Target, flavin reductase like domain-containing protein from Rhizobium meliloti: MVSGAERAGLPVPALKELFAHIPTSVAVITIASGAGRYGVTVGTLSVLSLEPALVAFALKADSGLLPHLHTGRAAGINVLADGQSDVALRFATASIDRFNSTRWCEEHSLPRIDDGVAWLAVRVEDRIVLGDHTLVTARVEHGETSRLTPLLHWRRDFHSPNPIASAI

Starting minibinder: SYNYTEEENAEAQRLLDKYIELNRLALENQAKADASGGKEAAKYLKKVAYYRKQMKITMDKVSAVDKEFSIL

Predicted complex (target, then binder):
Amino acid sequence: MVSGAERAGLPVPALKELFAHIPTSVAVITIASGAGRYGVTVGTLSVLSLEPALVAFALKADSGLLPHLHTGRAAGINVLADGQSDVALRFATASIDRFNSTRWCEEHSLPRIDDGVAWLAVRVEDRIVLGDHTLVTARVEHGETSRLTPLLHWRRDFHSPNPIASAI
Amino acid sequence: SYNYTEEENAEAQRLLDKYIELNRLALENQAKADASGGKEAAKYLKKVAYYRKQMKITMDKVSAVDKEFSIL
């Protein structure tokens, strides 16, 4: 009898290449906890429901942000604009001082990164362990949009979207 | 929490600083292209393409240094 642990699957490099072909938005999840501020870049933001208003995002199981995202916790979601690839990279890498190098303001007691395409102030509802990630679901309490063009991530690179144009 | 060596943190910061400067140059030349027309705009867009290529190269080096780099 073959156990699930002994079954072959796609090698991780091939799987990473496959997943890189799925285009995503780019968002930074922000929190204030005690005297500190924390944030992490995700490509996993999803709209789940209009009634109730729910969004979700996934974090690595060992993410330093997860201990701060228990049920009832407030968090900010900063959907980045196409001029903000440096912010995306900063909050996705080993950087000691992410917030001092980033323009931000306090809104609803949360760090809000300036100049994004969308801001959502949310409250965590559920956390669901799914493989090597934890899916965090949250209720949207406040939001704001801008007319800026969003940042996209595709094939391990950052992009700006273009309108579909006629070939003629 | 992240567990990176002092050397890994310093290299990541150096690469981030390079990426930030390249992005500034790309945005500057994009603005010049937008304010121009025709052949003049094409000249600035060629510079934008060059800087964005260098940004991609730099970002790939950051990913090799940062074990937590994932936008999933």
């Amino acid at each position: 009898m073959v156990s699930g642990a002994e079954r072959a699957g796609l090698p991780v490099p091939a799987l990473k290449e496959l997943f890189a072909h799925i285009p995503t938005s780019v968002a930074v999840i922000t929190i204030a906890s005690g005297a500190g501020r924390y944030g992490v870049t995700v490509g996993t933001l999803s709209v789940l429901s209009l009634e109730p208003a729910l969004v979700a995002f996934a974090l690595k199981a060992d993410s330093g942000l997860l201990p701060h995202l228990h049920t009832g916790r407030a968090a900010g979601i900063n959907v980045l604009a196409d001029g903000q690839s440096d912010v995306a990279l900063r909050f996705a890498t080993a950087s000691i001082d992410r917030f001092n190098s980033t323009r931000w303001c306090e809104e609803h007691s949360l760090p809000r990164i300036d100049d994004g395409v969308a801001w959502l102030a949310v409250r965590v509802e559920d956390r669901i362990v799914l493989g090597d990630h934890t899916l965090v679901t949250a209720r949207v309490e406040h939001g704001e949009t801008s007319r800026l063009t969003p940042l996209l991530h595709w094939r391990r690179d950052f992009h700006s979207p273009n309108p579909i144009a006629s070939a003629i | 929490s992240y567990n990176y060596t002092e050397e890994e943190n310093a290299e990541a910061q150096r690469l981030l600083d390079k990426y930030i400067e390249l992005n500034r140059l790309a945005l500057e030349n994009q603005a010049k292209a937008d304010a121009s027309g025709g052949k003049e705009a094409a000249k600035y867009l060629k510079k934008v393409a060059y800087y964005r290529k260098q940004m991609k190269i730099t970002m790939d080096k950051v990913s090799a240094v940062d074990k937590e780099f994932s936008i999933l």

All structures and binding outcomes here come from prediction, and none has been measured.

## Round 1: K56A and I71V

Binder Lys56, on helix 2, hydrogen-bonds to the backbone of target Arg156 and rests against Asp157. Ile71, in the binder's tail, contacts target Thr41, His153 and Phe158. Do K56A and I71V together weaken the interaction?

Prediction: Yes, they weaken it, and no reliable bound structure emerges. Both side chains shrink, so either could be responsible. The starting design remains the incumbent, the best so far.

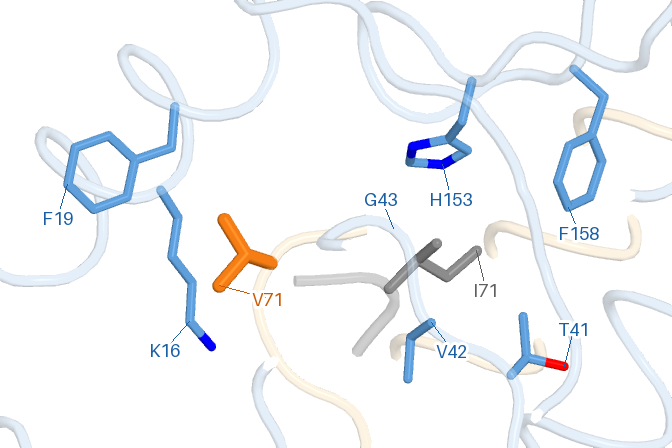
I71V laid onto the earlier pose, with the old side chain gray, the new one orange, and target residues including Thr41, His153 and Phe158 blue. These views use one predicted model apiece and draw its polar contacts as dashes; the text follows the consensus of the predictions, so the two can differ.

## Round 2: Y19H

Tyr19, on binder helix 1, hydrogen-bonds to target Ser85 and lies against Asp86 and Leu89. What would you expect from Y19H?

Prediction: Expect weaker binding, likely. The binder's placement becomes uncertain, perhaps because the smaller ring cannot both reach Ser85 and cover Leu89.

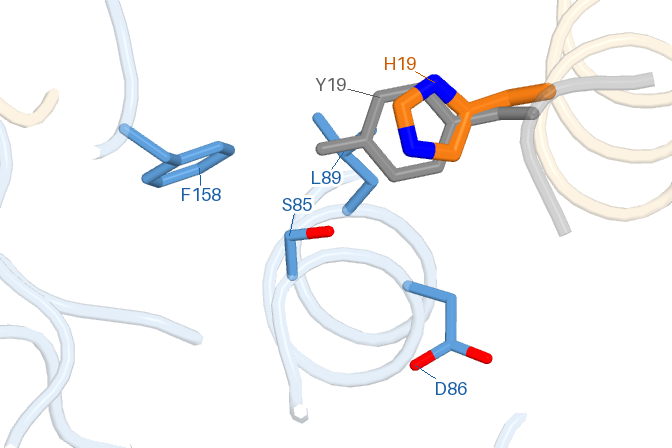
Y19H beside target Ser85, Asp86 and Leu89.

## Round 3: L16I and D66N

Binder Leu16, on helix 1, touches target Leu89. Asp66, in the binder's tail, meets target Thr93 and Ala94 and hydrogen-bonds to the latter's backbone. What happens to affinity with L16I and D66N?

Prediction: Affinity falls, and the complex cannot be modelled with confidence. Both changes look conservative, and this round cannot separate their effects.

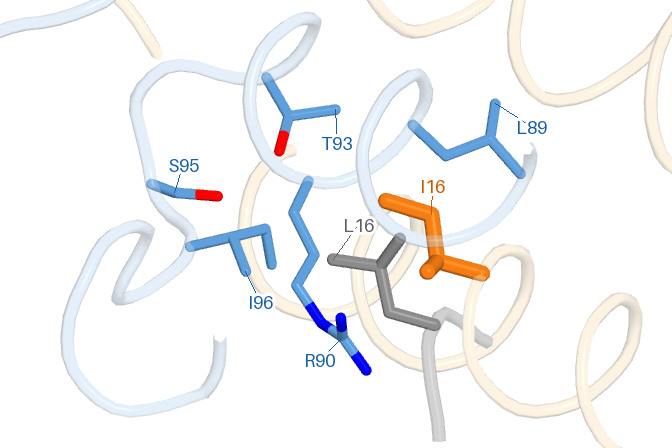
L16I near target Leu89, Arg90 and Ile96.

## Round 4: I71T

Binder Ile71 sits against target Thr41, His153 and Phe158. Does the smaller, more polar side chain of I71T weaken the interaction?

Prediction: No, it is essentially unaffected, and the incumbent stays. Thr71 makes no lasting contact, so this packing seems dispensable, which casts suspicion on K56A in round 1.

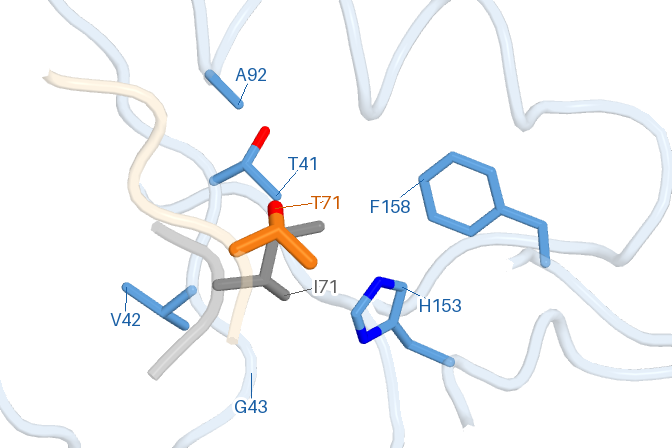
I71T with target Thr41, His153 and Phe158.

## Round 5: L72R

The binder's last residue, Leu72, only grazes target Phe19, Gly43, Thr44 and His133. What would you expect from L72R?

Prediction: Expect roughly unchanged binding. Arg72 just brushes target His153, and such a loosely engaged end probably has room for a charge. The change is not kept.

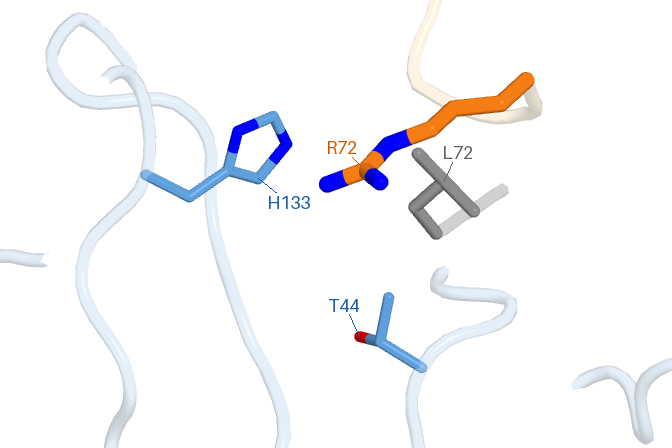
L72R near target Thr44 and His133, with the old binder laid onto the new pose.

## Round 6: Y19K and D60I

Binder Tyr19 covers target Ser85, Asp86 and Leu89, while Asp60, on binder helix 2, hardly reaches target Arg156. What happens to affinity with Y19K and D60I?

Prediction: Affinity falls sharply, leaving no dependable pose. Given round 2, losing the tyrosine is a plausible cause, although D60I may contribute.

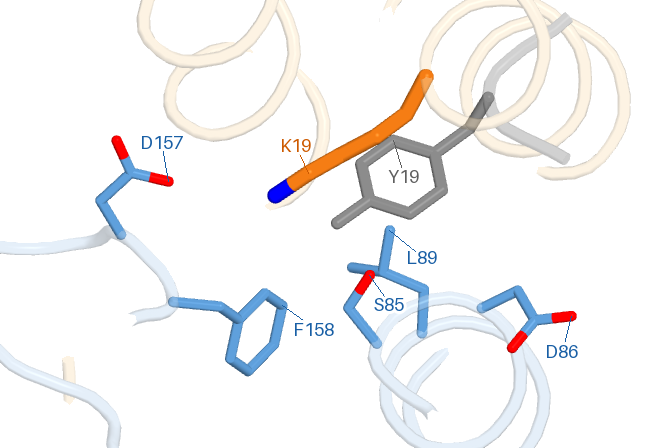
Y19K facing target Ser85, Asp86 and Leu89.

## Round 7: D66Y

Binder Asp66 nestles against the target loop at Thr93 and Ala94, bonding to its backbone. Does D66Y weaken the interaction?

Prediction: Yes, severely, and the binder has no convincing placement. An aromatic ring may be too bulky this close to the target's backbone.

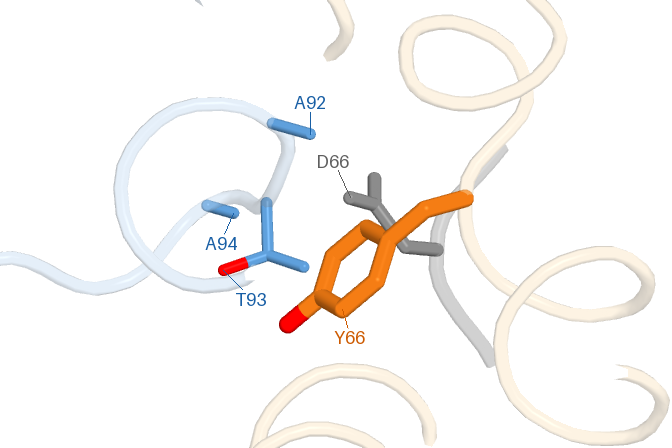
D66Y beside target Ala92, Thr93 and Ala94.

## Round 8: D66N

The incumbent still has Asp66 against target Thr93 and Ala94. What would you expect from D66N alone?

Prediction: Expect stronger binding, probably, making this the new incumbent. Asn66 keeps the packing and the hydrogen bond to Ala94, while binder Leu27 gains contact with target Gly83. A neutral amide of similar size may sit against the loop more comfortably than a charge. The result also implicates L16I in round 3.

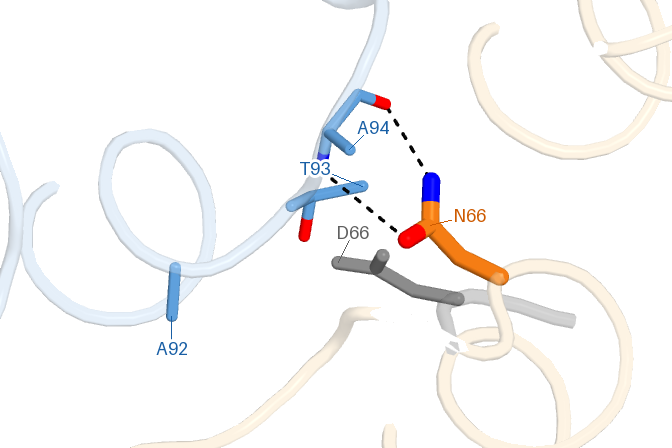
D66N beside target Ala92, Thr93 and Ala94.

## Round 9: N23H

Asn23, on binder helix 1, hydrogen-bonds to the backbone of target Gly83. What happens to affinity when N23H is introduced?

Prediction: Affinity falls. His23 loses that bond and only skims target Gly83 and Ser85. The pose shifts, parting binder Leu27 from target Gly83 and binder Val62 from target Leu89, while binder Asn66 trades target Thr93 for Ala92. The asparagine's bond probably helps hold the binder in register.

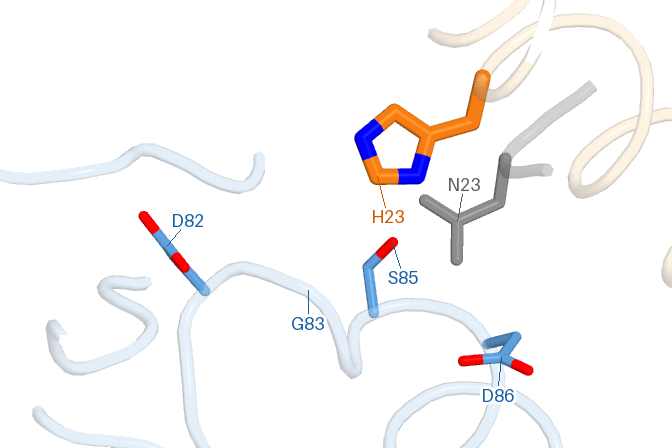
N23H near target Gly83, Ser85 and Asp86.

## Round 10: I20T

Ile20, on binder helix 1, leans on target Arg90. Does I20T weaken the interaction?

Prediction: No, the interaction tightens greatly, and the change is kept. Thr20 hydrogen-bonds to Arg90 and touches target Asp86, although binder Glu68 loses contact with target Ala94. A small hydroxyl-bearing side chain seems to suit this charged part of the target helix better than pure hydrocarbon.

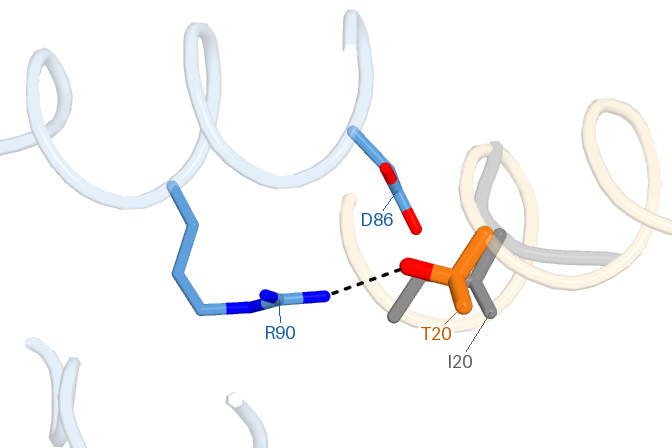
I20T with target Asp86 and Arg90.

## Round 11: N9K and L16M

On binder helix 1, Asn9 scarcely meets target Ser95, and Leu16 now contacts target Leu89, Arg90, Thr93 and Ile96. What would you expect from N9K with L16M?

Prediction: Expect stronger binding, probably, and both changes join the incumbent. Lys9 reaches Ser95, Met16 exchanges target Thr93 for Asp86, and binder Gln13 gains a hydrogen bond to the backbone of target Asp97. Longer, flexible side chains may follow this surface better, but neither change can take the credit alone.

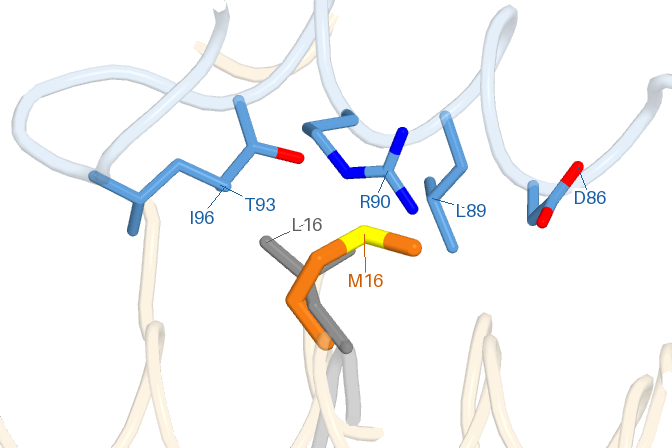
L16M among target Asp86, Leu89, Arg90, Thr93 and Ile96.

## Round 12: K56I and S70V

Binder Lys56 bonds to the backbone of target Arg156 and touches Asp157. Ser70, in the binder's tail, lightly brushes target Lys60 and Ala92. What happens to affinity with K56I and S70V?

Prediction: Affinity drops steeply, with no trustworthy structure to inspect. The lysine has more contacts to lose and is the likelier cause, though S70V is not tested separately.

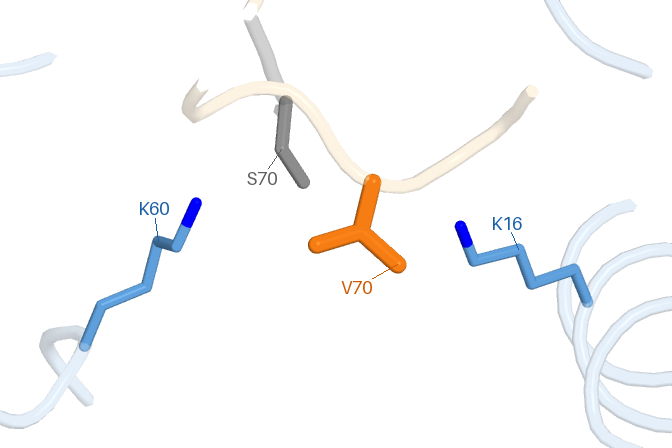
S70V laid onto the earlier pose, near target Lys16 and Lys60.

## Round 13: K56E

Binder Lys56 places a positive side chain by target Asp157 and the Arg156 backbone. Does reversing its charge with K56E weaken the interaction?

Prediction: Yes, it weakens it greatly, and the bound arrangement becomes unclear. Glutamate cannot donate the lysine's hydrogen bond and probably repels Asp157. A need for lysine here would also fit rounds 1 and 12.

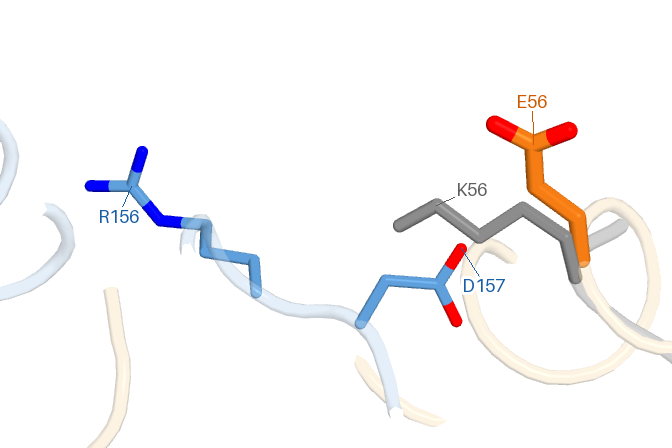
K56E laid onto the earlier pose, beside target Arg156 and Asp157.

## Round 14: M16W

Binder Met16 fits among target Asp86, Leu89, Arg90 and Ile96. What would you expect from M16W?

Prediction: Expect much weaker binding, likely, with no well-defined complex. The site accommodates leucine and methionine, but apparently neither tryptophan's rigid bulk nor isoleucine's branch near the backbone.

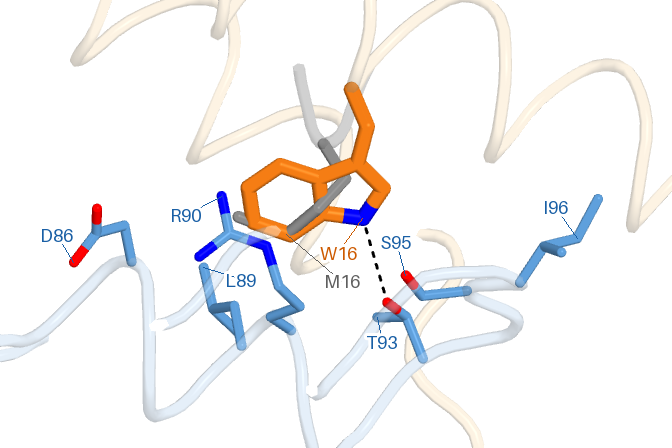
M16W among target Asp86, Leu89, Arg90 and Ile96.

## Round 15: A12L and V62I

Ala12, on binder helix 1, is just within reach of target Thr93 and Ile96. Val62, on helix 2, contacts target Leu89 and Thr93. What happens to affinity with A12L and V62I?

Prediction: Affinity holds steady, so the incumbent stands. Leu12 settles against Thr93, and Ile62 keeps the valine's partners. Binder Asn66, however, leaves target Thr93 and Ala94 and bonds to the Ala92 backbone, so gains and losses may cancel.

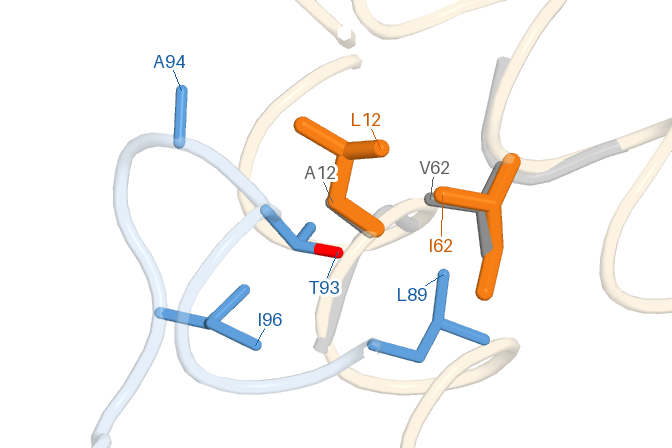
A12L and V62I around target Leu89, Thr93, Ala94 and Ile96.

## Round 16: A12L and S63K

Binder Ala12 again only grazes target Thr93 and Ile96, and Ser63, on binder helix 2, has no consistent partner. Do A12L and S63K weaken the interaction?

Prediction: No, the interaction tightens, and both are carried forward. Leu12 meets Thr93, and Lys63 hydrogen-bonds to the backbone of target Arg156 as binder Lys56 gives up its own bond there. In the binder's tail, Ile71 and Leu72 gain target Ala92 and His133 respectively, while Asn66 loses its packing against target Thr93 and Ala94. Lysine's reach may be what distinguishes this pair from the previous one.

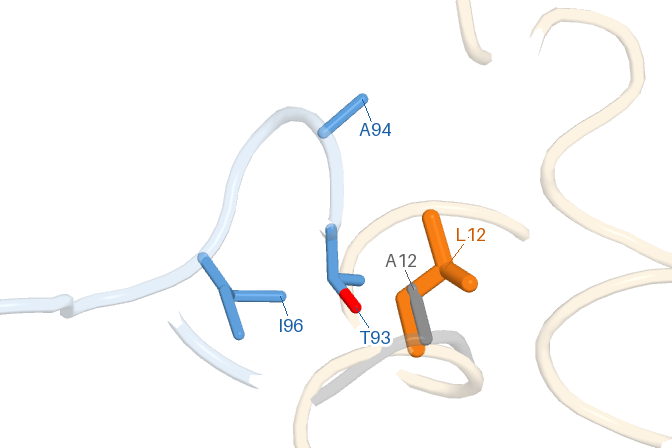
A12L near target Thr93, Ala94 and Ile96.

## Round 17: K63L

Binder Lys63 now bonds to the backbone of target Arg156. What would you expect from K63L?

Prediction: Expect weaker binding, likely, so the lysine stays. Leu63 finds no stable contact, although binder Asn66 regains target Thr93 and bonds to the Ala92 backbone. Leucine's side chain cannot donate a hydrogen bond, which supports a role for the one Lys63 makes.

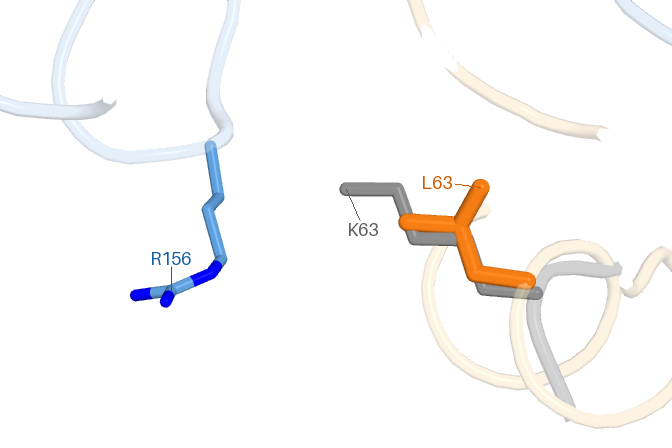
K63L beside target Arg156.

## What the predictions favor

The best design comes from round 16. It carries N9K, A12L, L16M, I20T, S63K and D66N, has a confidently modelled interface, and is predicted to bind far better than the start.

Final sequence: SYNYTEEEKAELQRLMDKYTELNRLALENQAKADASGGKEAAKYLKKVAYYRKQMKITMDKVKAVNKEFSIL

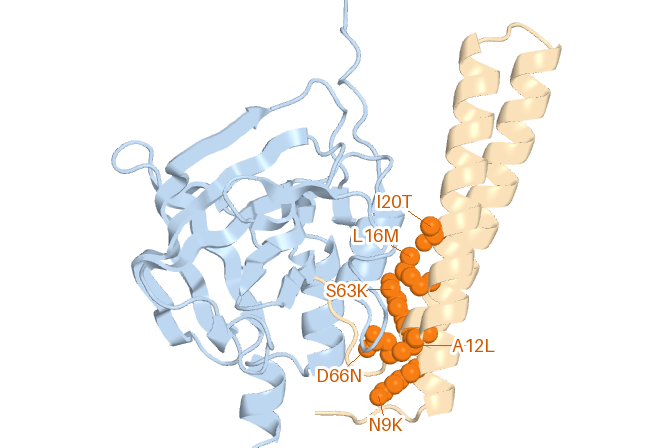
The whole final complex, with the target pale blue, the binder pale orange and side chains that differ from the start as orange spheres.

The predictions favor a binder that surrounds target Leu89 with hydrophobic and aromatic side chains, here Met16, Tyr19, Met59, Val62 and Phe69. Binder position 16 suits methionine or leucine, and position 19 suits tyrosine, which both packs and bonds to target Ser85.

Around that core, they favor polar binder residues: Thr20 for target Arg90, Asn23 and Asn66 for the target backbone at Gly83 and Ala94, and Lys56 and Lys63 for target Asp157 and the Arg156 backbone. Binder Lys9 and Leu12 add contacts, though their separate worth is untested, and positions 71 and 72 tolerate the polar replacements tried.

The predictions argue against isoleucine or tryptophan at binder position 16, histidine at 23 and a bulky ring at 66, and against giving up Tyr19 or the lysines at 56 and 63.